Target, a RelE/ParE family toxin from a type II toxin-antitoxin system of Pseudomonadota: MIGFTARAARQLQDLRQHFEYLERNEALKGLITAIGEAIEIIETQPGNGHPFPRPYPQLARAGRLWVKAGRYWVGYRLSRPPVIVAVFYDQADIPGHL

Starting binder, a 125-residue nanobody: QVQLVESGGGVVQTGDSLMLSCTVSGHTDDPVTMGWFRQTPRKQREFVAAIIVEAFIEIYGNSVKGRFTVSRDNAKNMVYLRMNSLKPEDTAVYFCAVLLHEFFVSRKPTNYEYWGQGTQVTVSS

A model of the two together, with the target as the first chain:
């Protein structure tokens, strides 16, 4: 079982709506595929995430891990169950206040 | 109390498309996660697809990626599974299921609380 924070769920909804509005169908398929891959990795091997999203080592945080899937970094709390807290595009400037 | 009824199963040929429906009753609200699973007589239930209603997040089992699409009616009482490019390996009883926790998803059937009766899909070669 994998959870999402309300913030992460809103972020994903906003990304989906953005791609749908712009008729970016391949980007939408890429997002859906990436999130599905991230959920599979987290549910099967929750301890194997990265301590920070590359190239931002300053985002390392106790109890938080990251999975790269497609063009996205997915941040989650290593809890029972794990909870996804952030989703970012790989080349985006990821804010330090996550 | 939640009740689930699947429909739309049948016998089709390899390469055909089919759409399954799941009607949810007895639950007045959202947000839930709706899952699709399938089972053959001597195997464990296999995860097919799920949709997190609130976030419109869809996930798929590896054997059906790119061929199957899960979606929800805007009325929030129905979930669909569109199955394209069907293969004999897709022959199974298909079940819809509900996970009543907001913003949670699982590929494990043991995490889903309510289940439909199942609908048979048979794909002939």
């Amino acid at each position: 079982m994998i959870g999402f924070t309300a913030r992460a769920a809103r972020q994903l909804q906003d990304l989906r709506q953005h791609f749908e509005y712009l008729e970016r169908n391949e980007a939408l398929k890429g997002l859906i595929t990436a999130i599905g891959e991230a959920i599979e990795i987290i549910e099967t091997q929750p301890g194997n995430g990265h301590p920070f999203p590359r190239p931002y080592p300053q985002l390392a945080r106790a109890g938080r891990l990251w999975v790269k899937a497609g063009r996205y970094w997915v941040g989650y709390r290593l809890s029972r169950p794990p909870v996804i807290v952030a989703v970012f595009y790989d080349q985006a400037d990821i804010p330090g206040h996550l | 109390q939640v009740q689930l009824v699947e429909s739309g199963g049948g016998v089709v040929q390899t390469g055909d498309s089919l759409m399954l429906s799941c009607t949810v009753s007895g639950h007045t609200d959202d947000p839930v996660t709706m899952g699709w699973f399938r089972q053959t007589p001597r195997k464990q239930r296999e995860f097919v697809a799920a949709i997190i209603v609130e976030a419109f997040i869809e996930i798929y089992g590896n054997s059906v990626k790119g061929r199957f699409t899960v979606s929800r009616d805007n009325a929030k009482n129905m979930v669909y599974l569109r199955m394209n490019s069907l293969k004999p390996e897709d022959t199974a009883v298909y079940f819809c299921a509900v996970l009543l926790h907001e913003f949670f998803v699982s590929r494990k059937p043991t995490n889903y609380e309510y289940w439909g009766q199942g609908t048979q899909v048979t794909v002939s070669s």

The site spans the toxin's N-terminal loop (Met1 to Thr5), the nearby Pro81, and two helical stretches, Ala6 to Arg16 and Ile32 to Glu43. The nanobody meets it mainly with CDR2 and CDR3. All structures and binding outcomes here are computed, not measured.

Each step makes substitutions in the template, the best nanobody so far. Numbering runs sequentially along each chain, without an antibody numbering scheme.

## Step 1: Positions 52, 103 and 106

Problem: How do Ile52 to Val, Phe103 to Thr and Ser106 to Ala affect the bound state? Ile52, in CDR2, rests on the target's Phe4. In CDR3, Phe103 pairs its backbone with Phe4 and covers Phe4, Ala6 and Ala9, while Ser106 touches Met1 and hydrogen-bonds to Glu43.

Solution: The bound state is predicted to be greatly destabilised, and no reliable pose emerges. Trimming two hydrophobic side chains and removing a hydroxyl may simply take away too much.

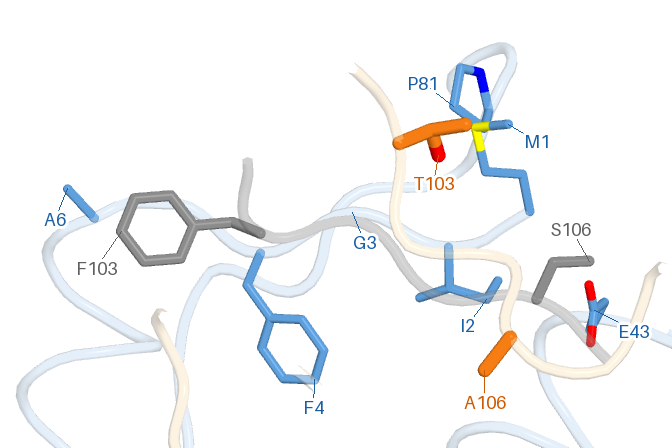
Phe103 to Thr and Ser106 to Ala overlaid on the template's pose, with old side chains gray, new ones orange, and target residues including Phe4, Ala6 and Glu43 blue. Each close-up shows one of several predicted models, with close polar atoms joined by dashes; the discussion ignores those that don't recur across predictions.

## Step 2: Positions 54 and 57

Problem: What is the binding outcome of Glu54 to Met and Ile57 to Gln, both in CDR2? Glu54 grazes the target's Gln13, and Ile57 lies against Phe4 and Leu12.

Solution: Predicted binding is severely impaired. Met54's backbone hydrogen-bonds to Gln13, while Gln57 leaves Phe4 and Leu12 to touch Ile35 and bond to Ile32's backbone. Placing an amide in this greasy patch is the likelier problem.

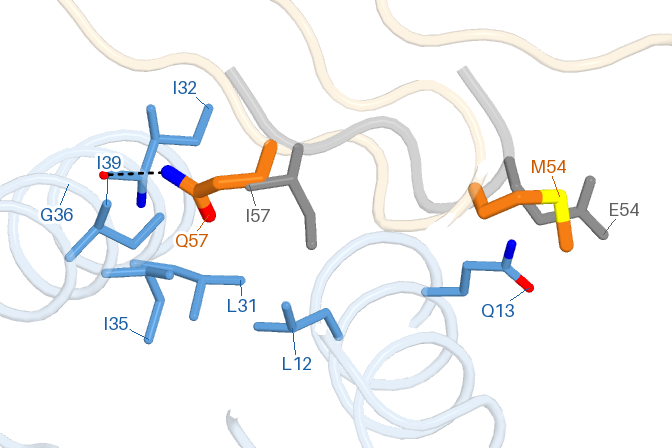
Ile57 to Gln and Glu54 to Met beside the target's Leu12, Gln13, Ile32 and Ile35.

## Step 3: Positions 104 and 105

Problem: What is the net effect of Phe104 to Asp and Val105 to Tyr? Phe104 covers the target's Met1, Gly3 and Pro81, and Val105 pairs backbone to backbone with Ile2.

Solution: A large net loss in binding is predicted, with no dependable pose. Aspartate may suit the nonpolar surface poorly, or tyrosine may crowd the backbone pairing.

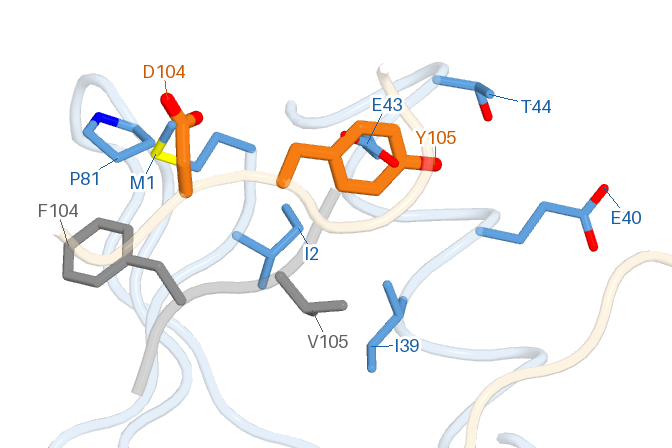
Val105 to Tyr and Phe104 to Asp overlaid on the template's pose near the target's Met1, Ile2, Ile39 and Pro81.

## Step 4: Positions 103, 104 and 107

Problem: Do Phe103 to Val, Phe104 to Leu and Arg107 to Asn compromise binding? The two rings cover the target's N-terminal segment, and Arg107 leans on Glu40.

Solution: Yes, predicted binding suffers badly, and the pose is again uncertain. Valine, like threonine, is short and branches next to the backbone, which may suit position 103 poorly, though neither is tested alone.

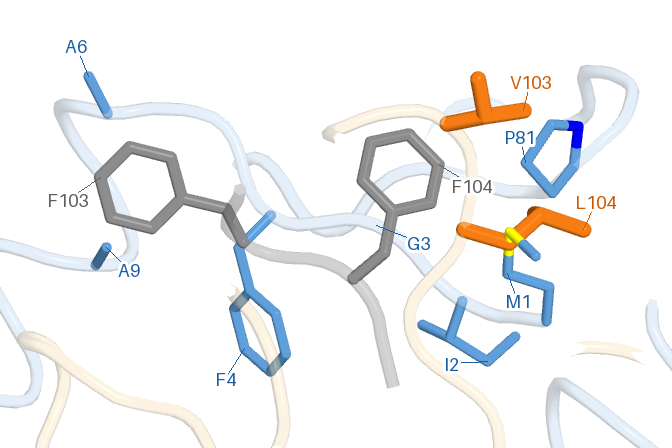
Phe103 to Val and Phe104 to Leu overlaid on the template's pose near the target's Met1, Phe4, Ala6 and Ala9.

## Step 5: Positions 54 and 105

Problem: Do Glu54 to Asn and Val105 to Ile compromise recognition? Glu54 only brushes the target's Gln13, and Val105 holds Ile2 through its backbone.

Solution: No, predicted recognition improves, and this variant becomes the template. Asn54's backbone bonds to Gln13. Ile105 keeps the Ile2 pairing and reaches the target's Ile39, although the binder's Tyr60 loses touch with Ile32. Isoleucine's extra carbon plausibly fills a hydrophobic gap, but either substitution could contribute.

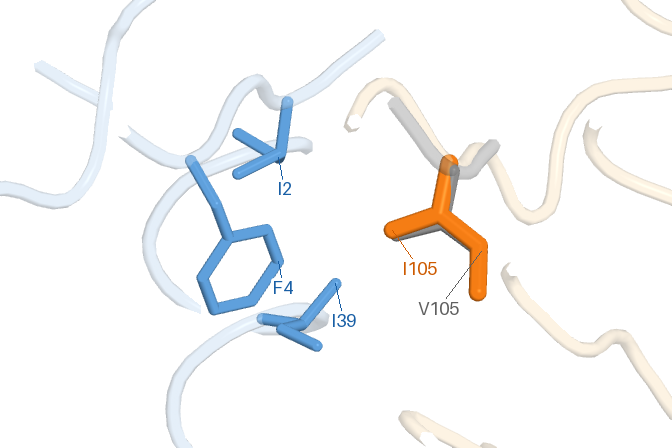
Val105 to Ile among the target's Ile2, Phe4 and Ile39.

## Step 6: Positions 101 and 104

Problem: Do His101 to Leu and Phe104 to Gly make a tighter or a looser binder? His101, in CDR3, has no lasting target contact, while Phe104 spreads over Met1, Ile2, Gly3 and Pro81.

Solution: Neither; predicted affinity roughly matches the template, which stays. Gly104 only skims Ile2 and Gly3, and Leu101 settles against Met1. Either the ring matters little or leucine compensates.

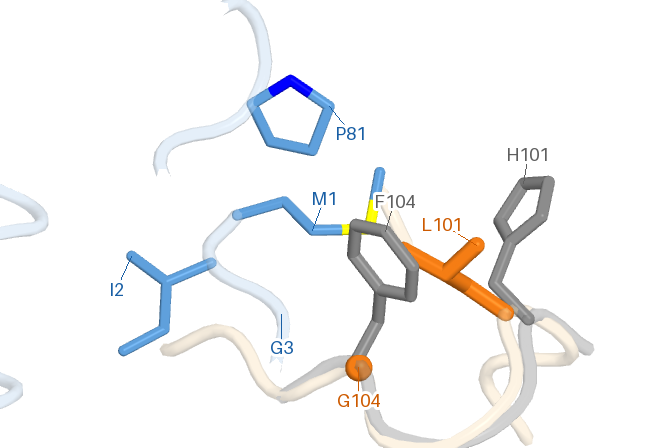
Phe104 to Gly and His101 to Leu near the target's Met1, Ile2, Gly3 and Pro81.

## Step 7: Positions 103 and 107

Problem: How do Phe103 to Asn and Arg107 to Tyr affect the bound state? Phe103 covers the target's Phe4, Ala6 and Ala9. Arg107 lies on Glu40 and hydrogen-bonds to Gly36 and Glu43.

Solution: The modelled bound state is strongly destabilised. Tyr107 keeps arginine's contacts and adds Ile39. Asn103 holds on to Phe4 but loses both alanines, and the binder's Ile57 also leaves Ala9. A polar group at 103 probably serves this nonpolar patch badly, though tyrosine may share the blame.

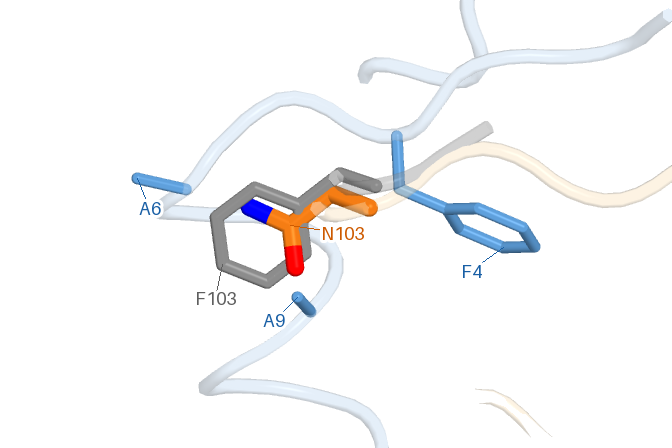
Phe103 to Asn beside the target's Phe4, Ala6 and Ala9.

## Step 8: Positions 56 and 104

Problem: What is the binding outcome of Phe56 to Leu and Phe104 to Ile? Phe56, in CDR2, bonds through its backbone to the target's Arg16, and Phe104 spans Met1 to Gly3 and Pro81.

Solution: Predicted binding is essentially unchanged, so the template stays. Leu56 rests against Arg16 without the hydrogen bond, and Ile104 touches only Met1. Neither ring appears essential.

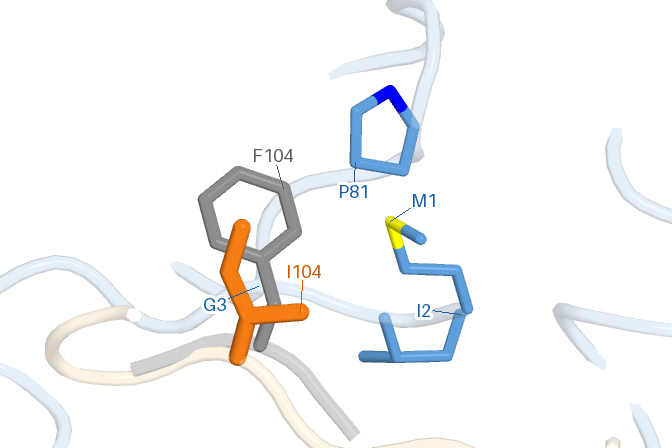
Phe104 to Ile near the target's Met1, Ile2, Gly3 and Pro81.

## Step 9: Positions 58, 108 and 111

Problem: What is the net effect of Glu58 to Pro, Lys108 to His and Asn111 to Asp? Glu58, in CDR2, forms a salt bridge with the target's Arg16. In CDR3, Lys108 lies against Glu43 and Asn111 against Met1.

Solution: A net loss in binding is predicted. Pro58 touches Ile32 but cannot form the salt bridge, and the binder's Ile57 shifts from Phe4 and Ala9 to Arg16. His108 makes only glancing contacts. Asp111 bonds to Met1's backbone but sits near the like-charged Glu43. Poorer charge matching and a disturbed CDR2 are both plausible causes.

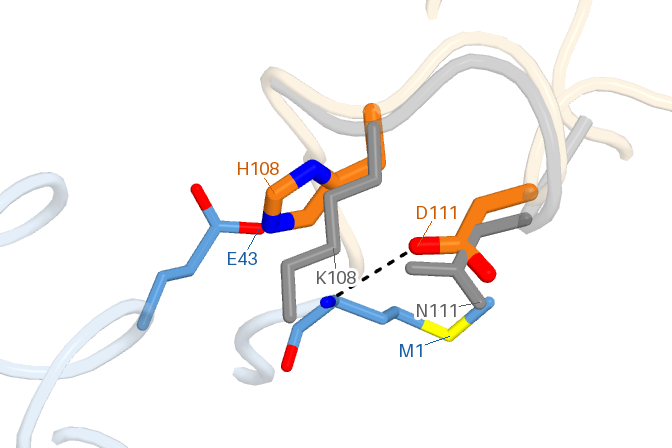
Asn111 to Asp and Lys108 to His beside the target's Met1 and Glu43.

## Step 10: Positions 54, 103 and 107

Problem: Do Asn54 to Asp, Phe103 to Leu and Arg107 to Leu compromise binding? Asn54's backbone bonds to the target's Gln13, Phe103 covers Phe4, Ala6 and Ala9, and Arg107 engages Gly36, Glu40 and Glu43.

Solution: No, the prediction is an improvement, and this becomes the template. Leu103 keeps all of phenylalanine's partners, Asp54 merely grazes Gln13, and Leu107 retains Glu40 and Glu43 but drops Gly36. The contacts do not explain the gain, though leucine may fit more comfortably at 103.

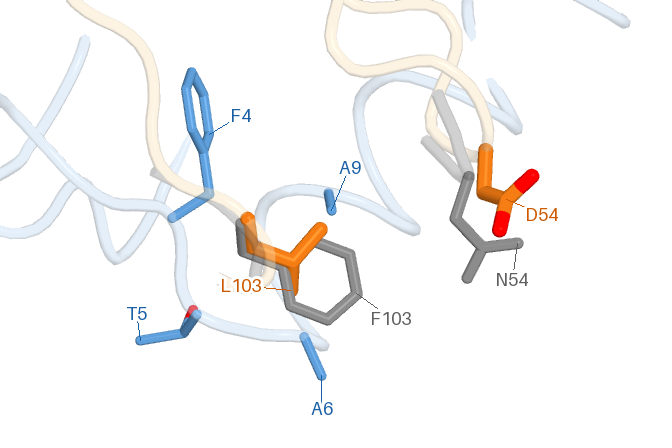
Phe103 to Leu and Asn54 to Asp, with the target's Phe4, Thr5, Ala6 and Ala9.

## Step 11: Positions 54 and 103

Problem: Do Asp54 to Asn and Leu103 to Gly compromise recognition? Asp54 brushes the target's Gln13, while Leu103 sits on Phe4, Ala6 and Ala9.

Solution: Yes, predicted recognition is compromised. Asn54 touches Gln13 just as lightly. Gly103 preserves the backbone bond to Phe4 but loses all the packing, which suggests that the backbone cannot do this position's whole job.

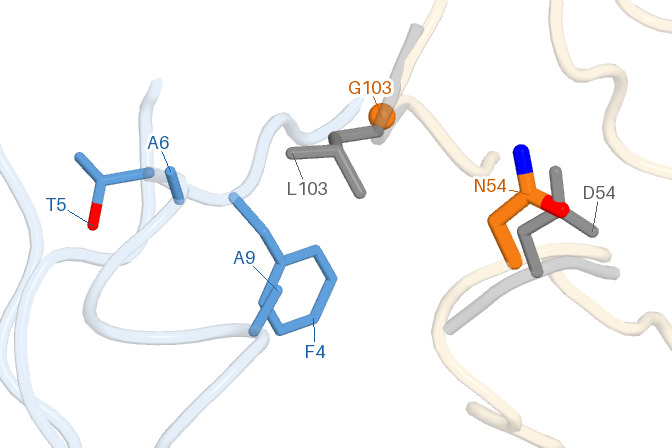
Leu103 to Gly and Asp54 to Asn, with the target's Phe4, Thr5, Ala6 and Ala9.

## Step 12: Positions 56 and 104

Problem: Do Phe56 to Val and Phe104 to Val make a tighter or a looser binder? Phe56 rests on and bonds to the target's Arg16, and Phe104 covers Met1 to Gly3 and Pro81.

Solution: Neither; expected affinity is about that of the template, which stays. Val56 hardly reaches Arg16, Val104 keeps only Met1, and the binder's Ser106 slips off Met1. The lost contacts seem to contribute little.

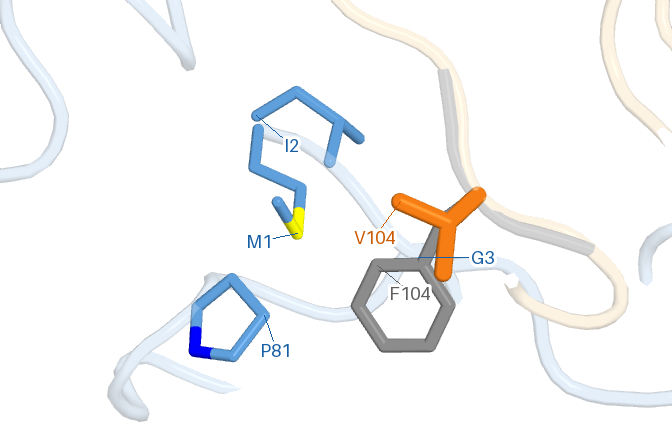
Phe104 to Val near the target's Met1, Ile2, Gly3 and Pro81.

## Step 13: Positions 104 and 107

Problem: How do Phe104 to Val and Leu107 to Arg affect the bound state? Phe104 lies across the target's N-terminus and Pro81. Leu107 rests on Glu40 and bonds through its backbone to Glu43.

Solution: The predicted bound state is practically unaltered, and the template stands. Val104 again touches only Met1, while Arg107 adds a salt bridge to Glu40. Surface ion pairs often gain little, because both partners must give up water.

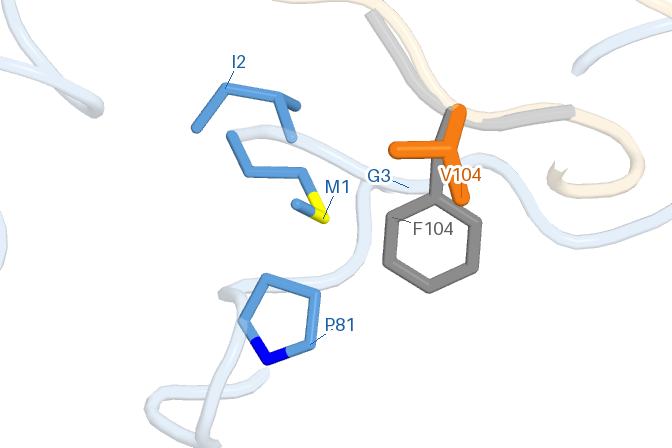
Phe104 to Val beside the target's Met1, Ile2, Gly3 and Pro81.

## Step 14: Positions 56 and 111

Problem: What is the binding outcome of Phe56 to Val and Asn111 to Asp? Phe56 engages the target's Arg16, and Asn111 touches Met1.

Solution: Modelled binding is about the same, and neither substitution is kept. Val56 skims Arg16, and the binder's Ala55 gains a backbone bond to Gln13. Asp111 bonds to Met1's backbone, perhaps offsetting repulsion from Glu43. This points to Pro58 or His108 as the likelier trouble in step 9.

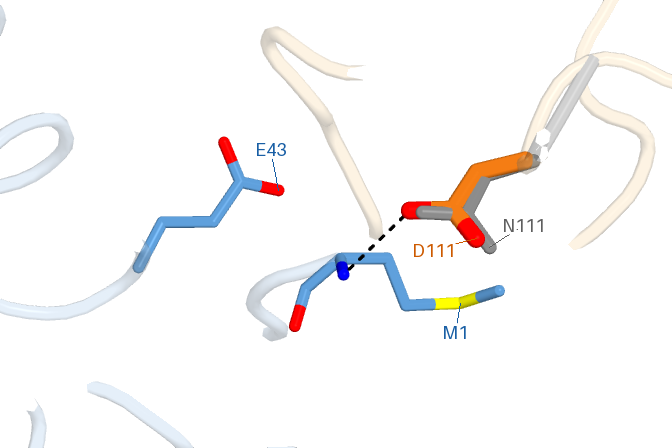
Asn111 to Asp beside the target's Met1 and Glu43.

## Step 15: Positions 30 and 107

Problem: What is the net effect of Asp30 to Ser and Leu107 to Arg? Asp30, in CDR1, makes no regular contact, while Leu107 meets the target's Glu40 and Glu43.

Solution: No net effect is predicted, so the template stays. Ser30 also stays clear of the target, and Arg107 bridges to Glu40. With the other substitution off the interface, this is good evidence that arginine and leucine serve about equally here.

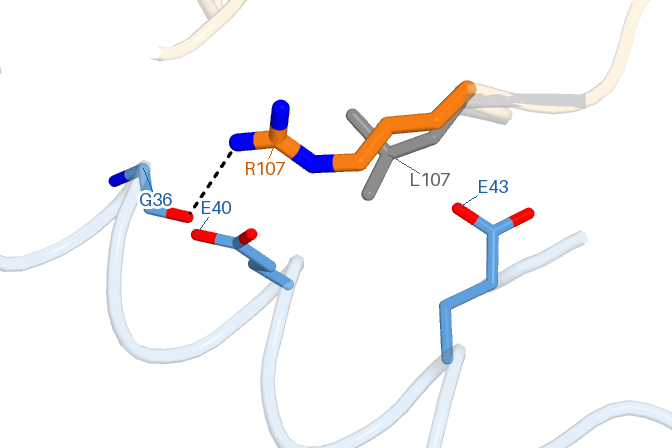
Leu107 to Arg near the target's Gly36, Glu40 and Glu43.

## Step 16: Positions 54 and 107

Problem: Do Asp54 to Asn and Leu107 to Arg compromise binding? Asp54 grazes the target's Gln13, and Leu107 contacts Glu40 and Glu43.

Solution: No, predicted binding roughly matches the template, which is retained. Asn54's backbone bonds to Gln13, and Arg107 regains the bond to Gly36. Undoing these two substitutions from step 10 costs nothing evident, so the third, Leu103, probably accounts for that gain.

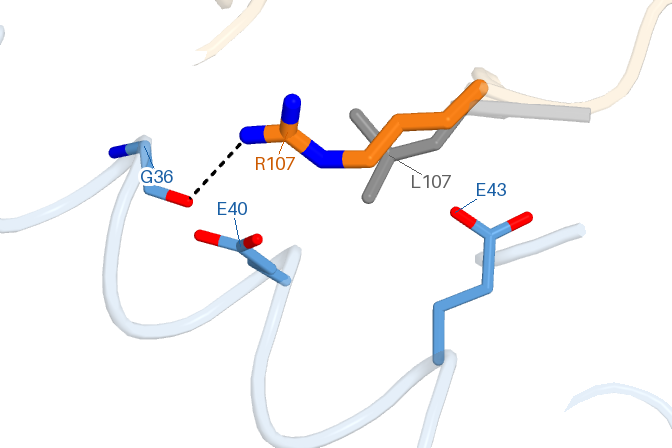
Leu107 to Arg beside the target's Gly36, Glu40 and Glu43.

## Step 17: Positions 105, 106 and 111

Problem: Do Ile105 to Asp, Ser106 to Leu and Asn111 to Asp compromise recognition? Ile105 pairs with the target's Ile2 and touches Ile39. Ser106 bonds to Glu43 and, like Asn111, touches Met1.

Solution: Yes, predicted recognition is severely compromised, and no trustworthy pose remains. Asp111 is tolerated in step 14, so suspicion falls on placing a charge against Ile39 and removing serine's hydroxyl.

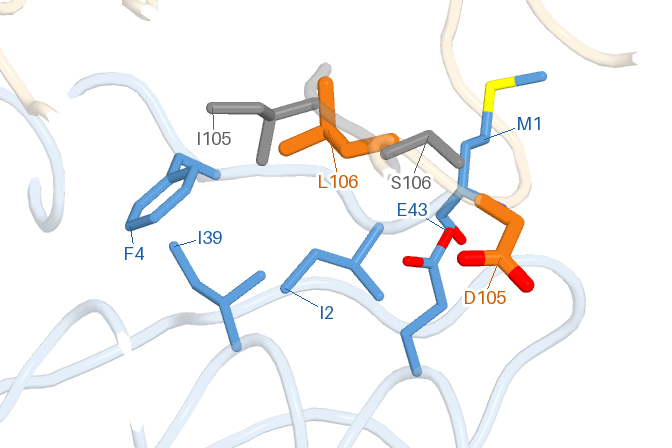
Ile105 to Asp and Ser106 to Leu overlaid on the template's pose near the target's Ile2, Ile39 and Glu43.

## What this target wants

The best design is the template from step 10: QVQLVESGGGVVQTGDSLMLSCTVSGHTDDPVTMGWFRQTPRKQREFVAAIIVDAFIEIYGNSVKGRFTVSRDNAKNMVYLRMNSLKPEDTAVYFCAVLLHELFISLKPTNYEYWGQGTQVTVSS

It differs from the start by Glu54 to Asp, Phe103 to Leu, Val105 to Ile and Arg107 to Leu, and is predicted to bind better, with a confidently modelled interface.

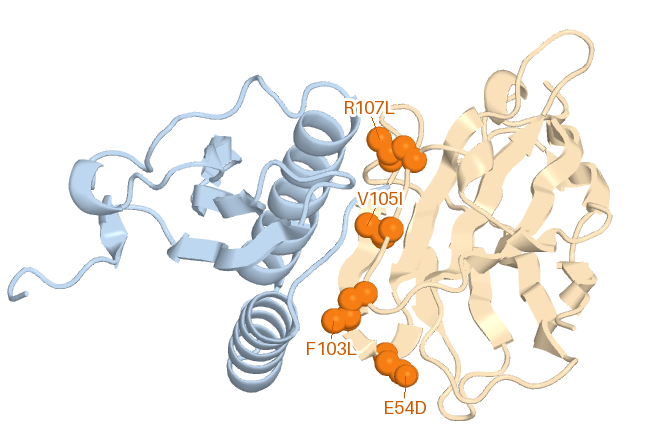
The final complex, with the target pale blue, the binder pale orange, and side chains that differ from the start as orange spheres.

The predictions favor a CDR3 that pairs its backbone with the target's Phe4 and Ile2 through positions 103 and 105, with medium-sized hydrophobic side chains at both. Leu103 covers Phe4, Ala6 and Ala9, and Ile105 reaches Ile39. In CDR2, they favor keeping Ile52 and Ile57 against the target's Phe4 patch. Around this core, the best design keeps Glu58 paired with the target's Arg16 and Ser106 bonded to Glu43, though neither is tested alone.

Other binder positions look more forgiving. Position 54 takes Asn or Asp, 107 takes Arg or Leu, and 56 and 104 accept smaller hydrophobic residues.

The predictions disfavor variants with short or polar residues at 103, Tyr or Asp at 105, Gln at 57, or Pro at 58, always alongside other substitutions. Extra polar contacts at the rim bring little predicted benefit, so the fit of the hydrophobic core comes first.